Reading mutations in a minibinder against a Subtercola DhaL domain

The target, a DhaL domain-containing protein from Subtercola (possibly just one domain of it): MVVDACTSWQSSLSQDAATFPATQAQAAQSAAGAASSDSVWQPLASDMAELVALAGDTSSEGMAKGQELFTDLSTRCGEIGVTVSAG

The starting design, a 90-residue minibinder: SNIKVSKKQAKRVAKKVKKFIEELIAFIIKEGYEDHLVVLLKSLASKLKEDASPETVEEVLEKLEDVVEDDEKLRKMFEKFIKELEKLVN

Predicted complex (target, then binder):
Amino acid sequence: MVVDACTSWQSSLSQDAATFPATQAQAAQSAAGAASSDSVWQPLASDMAELVALAGDTSSEGMAKGQELFTDLSTRCGEIGVTVSAG
Amino acid sequence: SNIKVSKKQAKRVAKKVKKFIEELIAFIIKEGYEDHLVVLLKSLASKLKEDASPETVEEVLEKLEDVVEDDEKLRKMFEKFIKELEKLVN
């Protein structure tokens, strides 16, 4: 369910370093599941998968891409009623 | 910012780096920096939680330098931390 993906992603942003990577991976898997049932969710699933893949990429290009993906993720989750913000 | 970490010092240095990352995250949230910076910093701290080897500590320090490079306030925080860390390893 896409609501579960968005709420899990938001939860990860308040988790500590030991926990949040698994929560983000789980959220990305939930979004991928939603996208295989309904392709309207493919952009959100791509956002989450790409952000997981970019974890720790501090290059100028990686940081710029990460902010774009986070912004898109936040917009799409907001459209379904889930606020996603790091603080 | 050219810190070399011995195997004997790695665990102690990793603790210091993790604490500094937490301080950066708190500052970044307080000052309203981009949300993705928080995610990046948490990812670097996660790396140190999994592996506190000298190689990983040095890699995380290099990546932290990349994160702070273009912001004067963050860079000054990092430079102060590096000076303190140099005293620890010397």

The site combines helical target residues, including F20, L51, M63, G66, Q67 and F70, with three loop stretches: Q15 to A18, A55 to T58, and V84 to G87. The binder meets it mainly through helix 2, while helix 3 reaches target G56 and T58 and helix 1 touches target G87. All structures and outcomes here come from a prediction model, so real binding may differ. Each step mutates the parent, meaning the best design so far, and is compared with it.

Step 1. If L40->K were made in the binder, would binding to the target suffer?

Prediction: Yes, it would suffer badly. In the parent, L40 on helix 2 rests against target G56, D57, T58 and M63. With lysine there, the model cannot place the binder reliably. Leucine suits a surface of methionine and loop backbone, whereas a charged amine is probably costly to shield from water there.

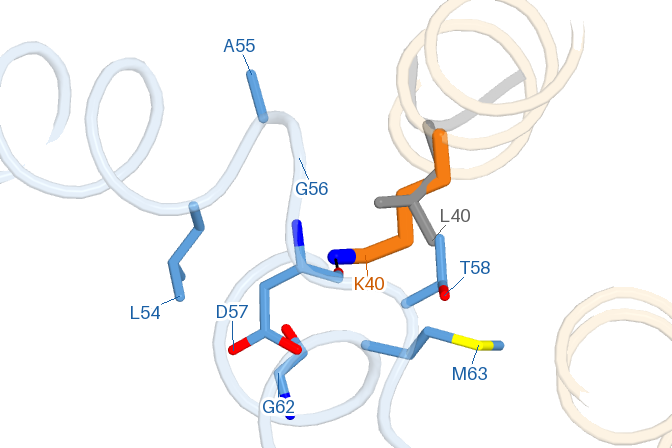
Binder L40->K near target G56, D57, T58 and M63, with the old side chain gray, the new one orange and target residues blue. These views use one predicted model apiece and draw its polar contacts as dashes; only those that persist from model to model count as bonds in the text.

Step 2. Does the L44->W variant show enhanced affinity over the parent?

Prediction: No, it is greatly diminished. L44, a turn further along helix 2, only grazes target G56 and T58, and the tryptophan variant has no dependable docking arrangement. A light contact need not mean spare room: the large, rigid ring may crowd the target loop.

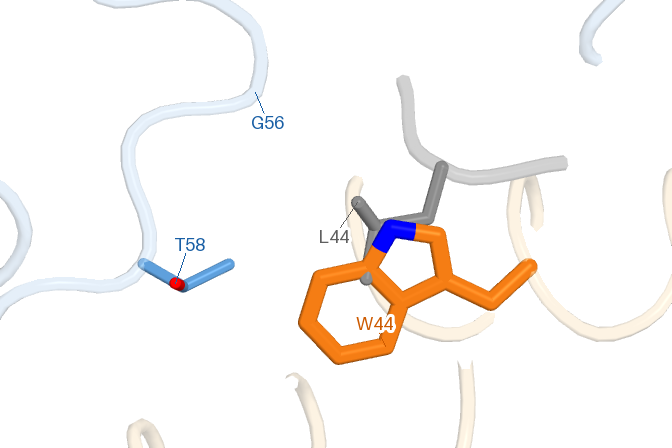
Binder L44->W beside target G56 and T58.

Step 3. Does the D35->Y variant bind the target more tightly than the parent?

Prediction: No, binding is much weaker. D35, early in helix 2, lies against target F70 and A86. An aromatic ring might seem a natural partner for F70, yet no convincing complex forms. The spot may need a short polar group that fits beside the target's terminal loop.

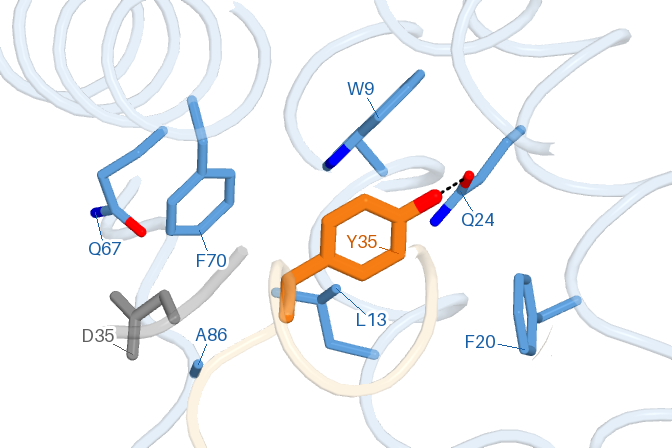
Binder D35->Y with target residues including F20, F70 and A86.

Step 4. Is the S46->Q variant expected to bind the target more strongly?

Prediction: No, it appears to bind far more weakly. S46 on helix 2 touches target A17 and hydrogen bonds to its backbone. With glutamine, the binder's placement becomes uncertain. Glutamine can also hydrogen bond, but its longer reach may overshoot so close a partner.

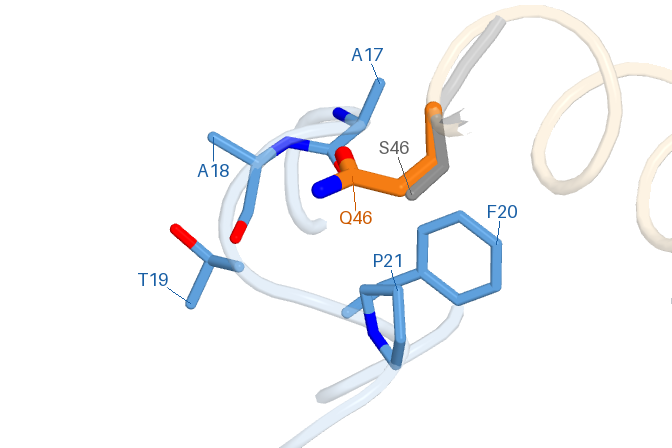
Binder S46->Q, overlaid on the parent's pose, near target A17, A18 and P21.

Step 5. True or false: K42->E would cost the binder some of its binding.

Prediction: True, much of it is lost. K42 on helix 2 lies against target F20 and hydrogen bonds to the backbone of target Q15. The glutamate variant yields no trustworthy pose. Lysine offers a hydrocarbon stem for the ring and a donor for a backbone carbonyl, while glutamate is shorter and cannot ordinarily donate that bond.

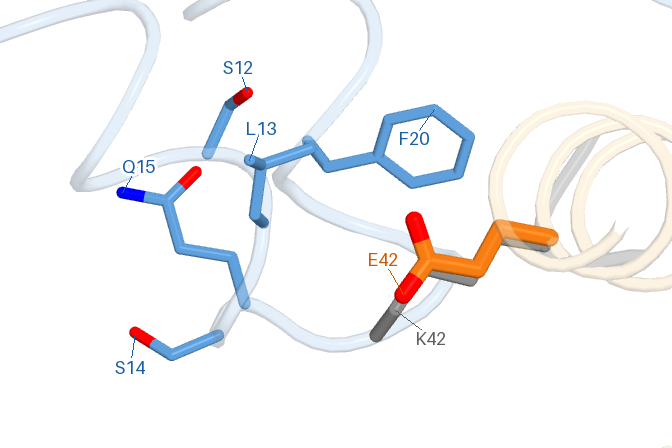
Binder K42->E, overlaid on the parent's pose, near target Q15 and F20.

Step 6. If H36->Y were made, would binding suffer?

Prediction: No, it would improve greatly. H36 on helix 2 contacts target M63, G66 and Q67, with a hydrogen bond from its backbone to Q67. Tyrosine keeps the G66 and Q67 contacts, gives up M63 and the hydrogen bond, and reaches target L51 and F70. Glycine's lack of a side chain leaves room on the target helix, and the larger ring probably uses it to meet these hydrophobic neighbors. This variant becomes the parent.

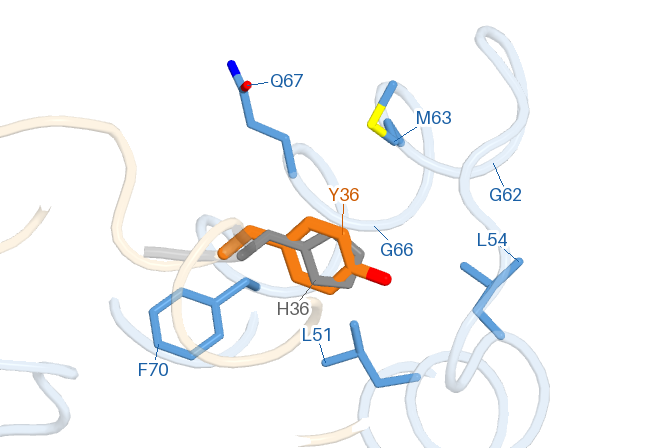
Binder H36->Y among target L51, M63, G66, Q67 and F70.

Step 7. Does the L44->Y + S46->T variant show enhanced affinity over the new parent?

Prediction: No, it is sharply diminished. The parent's L44 brushes target G56 and T58, and its S46 bonds to the backbone of target A17. The double mutant has no reliable position on the target. Tyrosine recalls the bulk of tryptophan in step 2, but threonine's branched side chain could also interfere, so neither can be blamed alone.

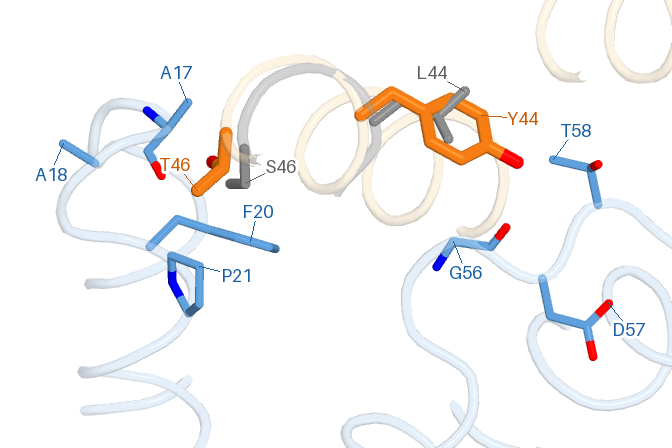
Binder L44->Y + S46->T, overlaid on the parent's pose, near target A17, G56 and T58.

Step 8. With Y36 in place, does the L40->K variant bind the target more tightly than the parent?

Prediction: No, binding is weaker. Leucine's packing against target G56 and T58 gives way to lysine hydrogen bonds with the backbone of target L54, A55 and D57, while the M63 contact stays. The binder shifts, bringing Y36 onto target M63 and V39 onto target L13. Binder K42 leaves target Q15 and F20 for the backbone of A86, and binder D35 loses its own bond to A86. The new bonds apparently do not repay this disruption.

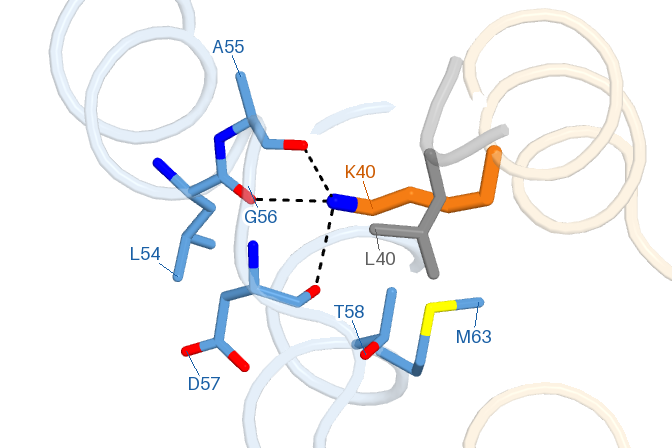
Binder L40->K beside target L54, A55, D57 and M63.

Step 9. Is the L44->Y + K47->S variant expected to bind more strongly?

Prediction: No, it appears far weaker. Both positions lie on helix 2 at the edge of the same target loop, L44 skimming G56 and T58 and K47 skimming G56. The model finds no credible complex. Three variants with an aromatic residue at 44 have now fared badly, which suggests crowding, although the part played by K47->S is unresolved.

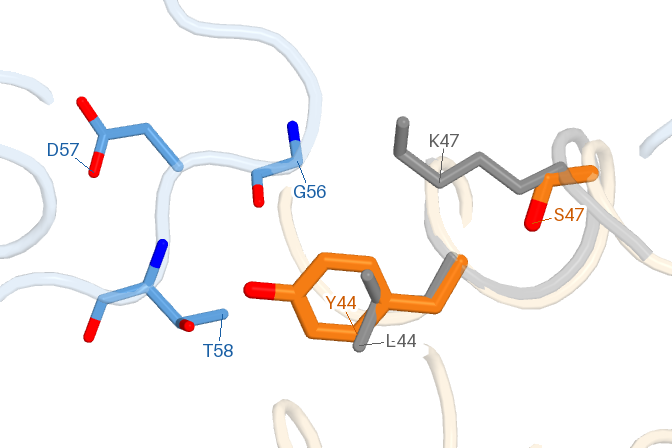
Binder L44->Y + K47->S, overlaid on the parent's pose, beside target G56, D57 and T58.

Step 10. True or false: E34->D + V38->I would cost the binder some of its binding.

Prediction: True, binding is lost. Binder position 34, in the loop before helix 2, still touches target Q67, and position 38 on helix 2 still touches target A86. Elsewhere, Y36 gains target M63, but K42 loses its bond to target Q15 and S43 comes away from target A55. Small changes in length and bulk may unsettle the helix, though the two effects cannot be separated.

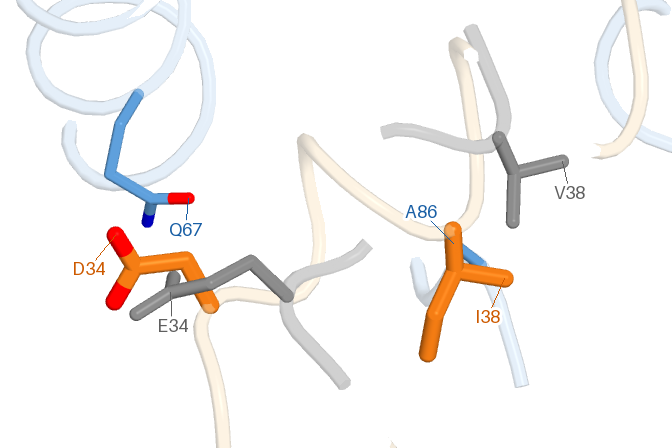
Binder E34->D + V38->I with target Q67 and A86.

Step 11. If S43->D were made, would binding suffer?

Prediction: Yes, it would. The small S43 on helix 2 sits against target A55, whereas aspartate meets target F20 in a shifted pose. Binder E50 gains packing and a hydrogen bond at the backbone of target A18. However, as in step 8, K42 trades target Q15 and F20 for A86, and D35 loses its A86 bond. A carboxylate is probably a poor match for these nonpolar neighbors.

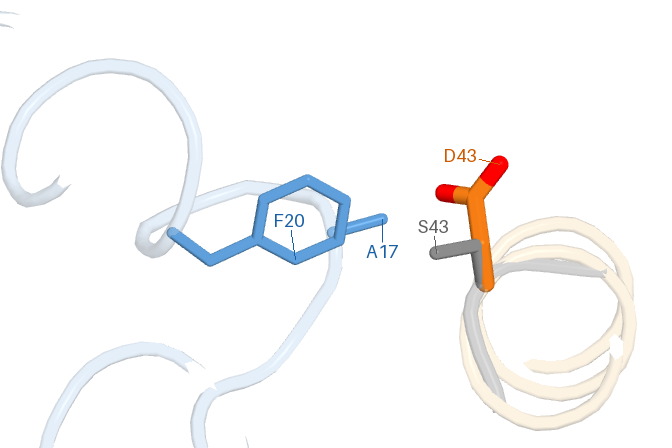
Binder S43->D near target A17 and F20, with the old binder overlaid on the new pose.

Step 12. Does the S46->N variant show enhanced affinity over the parent?

Prediction: Yes, it is enhanced. Like serine, asparagine touches target A17 and hydrogen bonds to its backbone, and binder L44 now settles against target T58. One carbon shorter than the glutamine of step 4, asparagine may hold its amide at a better distance, though the similar contacts only partly explain the gain. N46 joins Y36 in the parent.

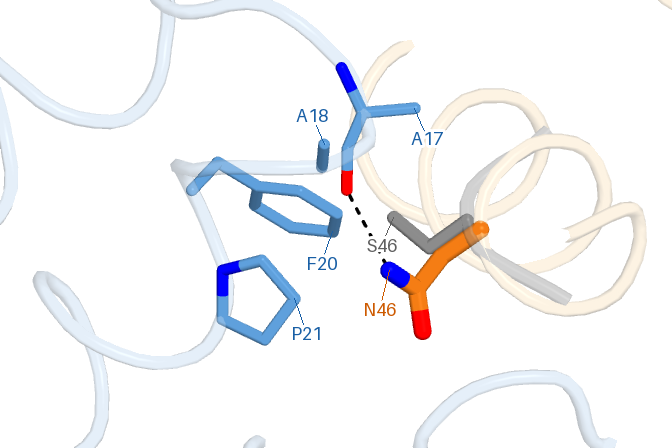
Binder S46->N near target A17, A18, F20 and P21.

Step 13. With both Y36 and N46 present, does the L40->K variant bind more tightly than the parent?

Prediction: No, binding is far weaker. Lysine again keeps target M63 and swaps the G56 and T58 packing for backbone bonds to L54, A55 and D57. The binder shifts much as in step 8: D35 loses target S85 and its bond to A86, and K42 bonds to target A86 instead of Q15. The same direction in three backgrounds suggests that leucine's fit matters more than extra hydrogen bonds.

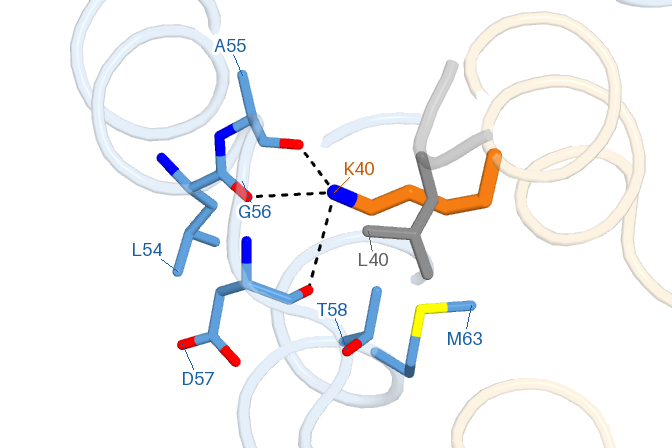
Binder L40->K with target L54 through T58 and M63.

Step 14. Is the D66->N variant expected to bind more strongly?

Prediction: No, it appears to bind more weakly. Binder D66 on helix 3 both touches target T58 and hydrogen bonds to it. Asparagine keeps the bond but loses the packing. The neutral amide may sit less snugly in this parent, although so small a contact change is thin evidence.

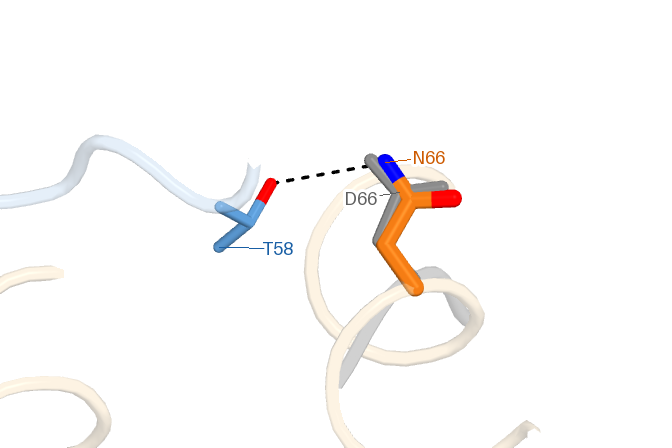
Binder D66->N beside target T58.

Step 15. True or false: K42->L would cost the binder some of its binding.

Prediction: True, and the loss is large. Leucine still lies against target F20, but it cannot make lysine's hydrogen bond to the backbone of target Q15. Binder L44 also slips off target T58. Together with step 5, this implies that position 42 needs a donor at the tip of a long side chain, and that hydrophobic contact alone falls short.

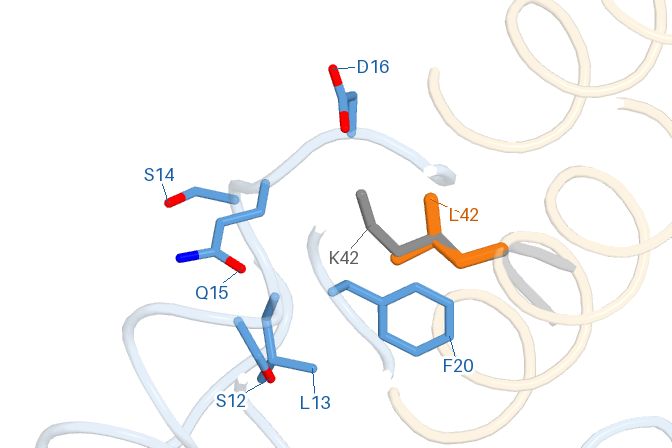
Binder K42->L near target L13, Q15 and F20.

Step 16. If K30->R + K49->A were made, would binding suffer?

Prediction: No, it would improve. Position 30 on helix 1 makes no lasting target contact as either lysine or arginine. K49 on helix 2 has none in this parent either, and alanine only just reaches target A18. These contacts do not explain the gain. Alanine favors helices and may ease the approach to the loop, but neither mutation is tested alone. Both pass into the parent.

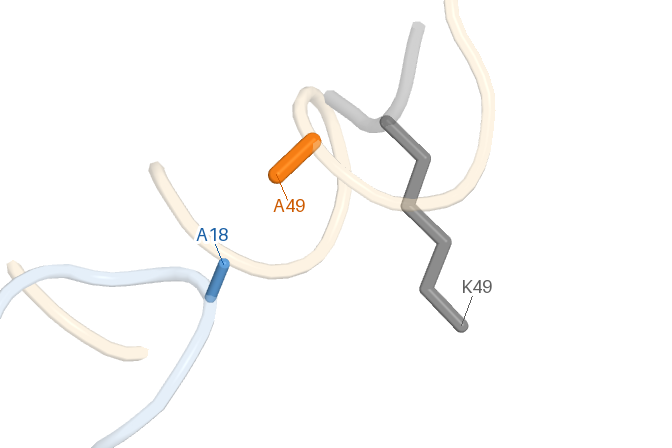
Binder K49->A beside target A18.

Step 17. Does the D66->N variant show enhanced affinity over this updated parent?

Prediction: No, it is comparable. This time asparagine keeps both the hydrogen bond and the packing with target T58, which may be why the loss of step 14 does not recur. The negative charge seems dispensable here, but removing it brings no advantage, so D66 stays.

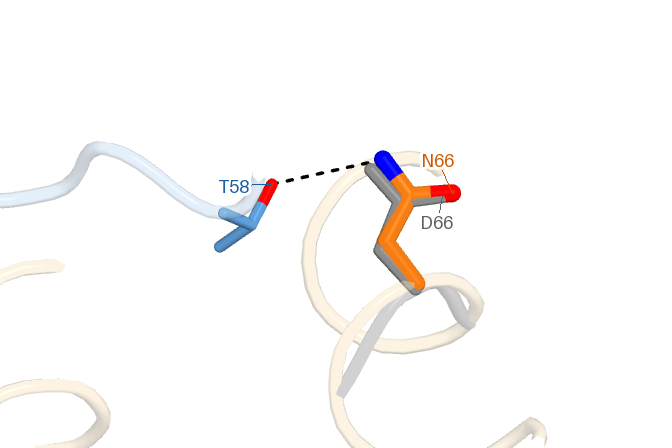
Binder D66->N with target T58.

The best design overall is the step 16 variant, carrying K30->R + H36->Y + S46->N + K49->A. It is predicted to bind far better than the starting design, with a confidently modelled interface.

Its sequence: SNIKVSKKQAKRVAKKVKKFIEELIAFIIREGYEDYLVVLLKSLANKLAEDASPETVEEVLEKLEDVVEDDEKLRKMFEKFIKELEKLVN

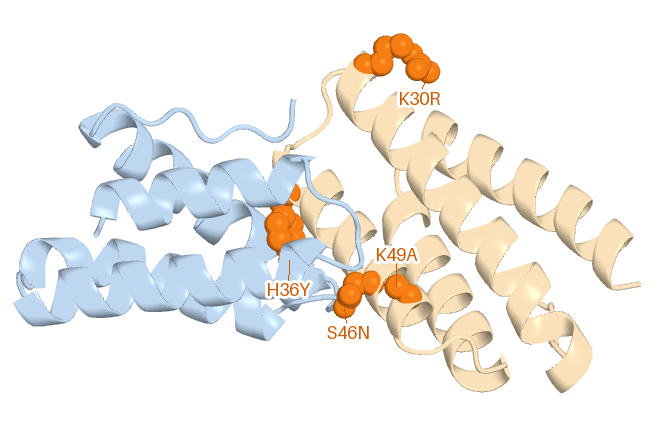
The whole final complex, with the target pale blue, the binder pale orange and side chains that differ from the start as orange spheres.

For this target, the predictions favor a closely fitted helix 2 with hydrophobic contacts flanked by hydrogen bonds to the target's loops. Binder position 36 does best with tyrosine, lying over target G66 and Q67 and reaching L51 and F70. Position 40 suits leucine against target G56, T58 and M63. Position 42 calls for lysine, which spans target L13 and F20 and bonds to the Q15 backbone.

Around these, the predictions favor compact polar side chains: aspartate at 35 for target S85 and A86, serine at 43 against A55, and asparagine at 46 for the A17 backbone. On helix 3, binder K63 bonds to the backbone of target G56, and position 66 supplies a partner for target T58, with aspartate the safer choice.

The computed outcomes argue against lysine at 40, aspartate at 43, tyrosine at 35, aromatic bulk at 44, glutamine at 46, and replacing the donor at 42. They also disfavor changes that gain new contacts while pulling binder D35 and K42 off their backbone partners.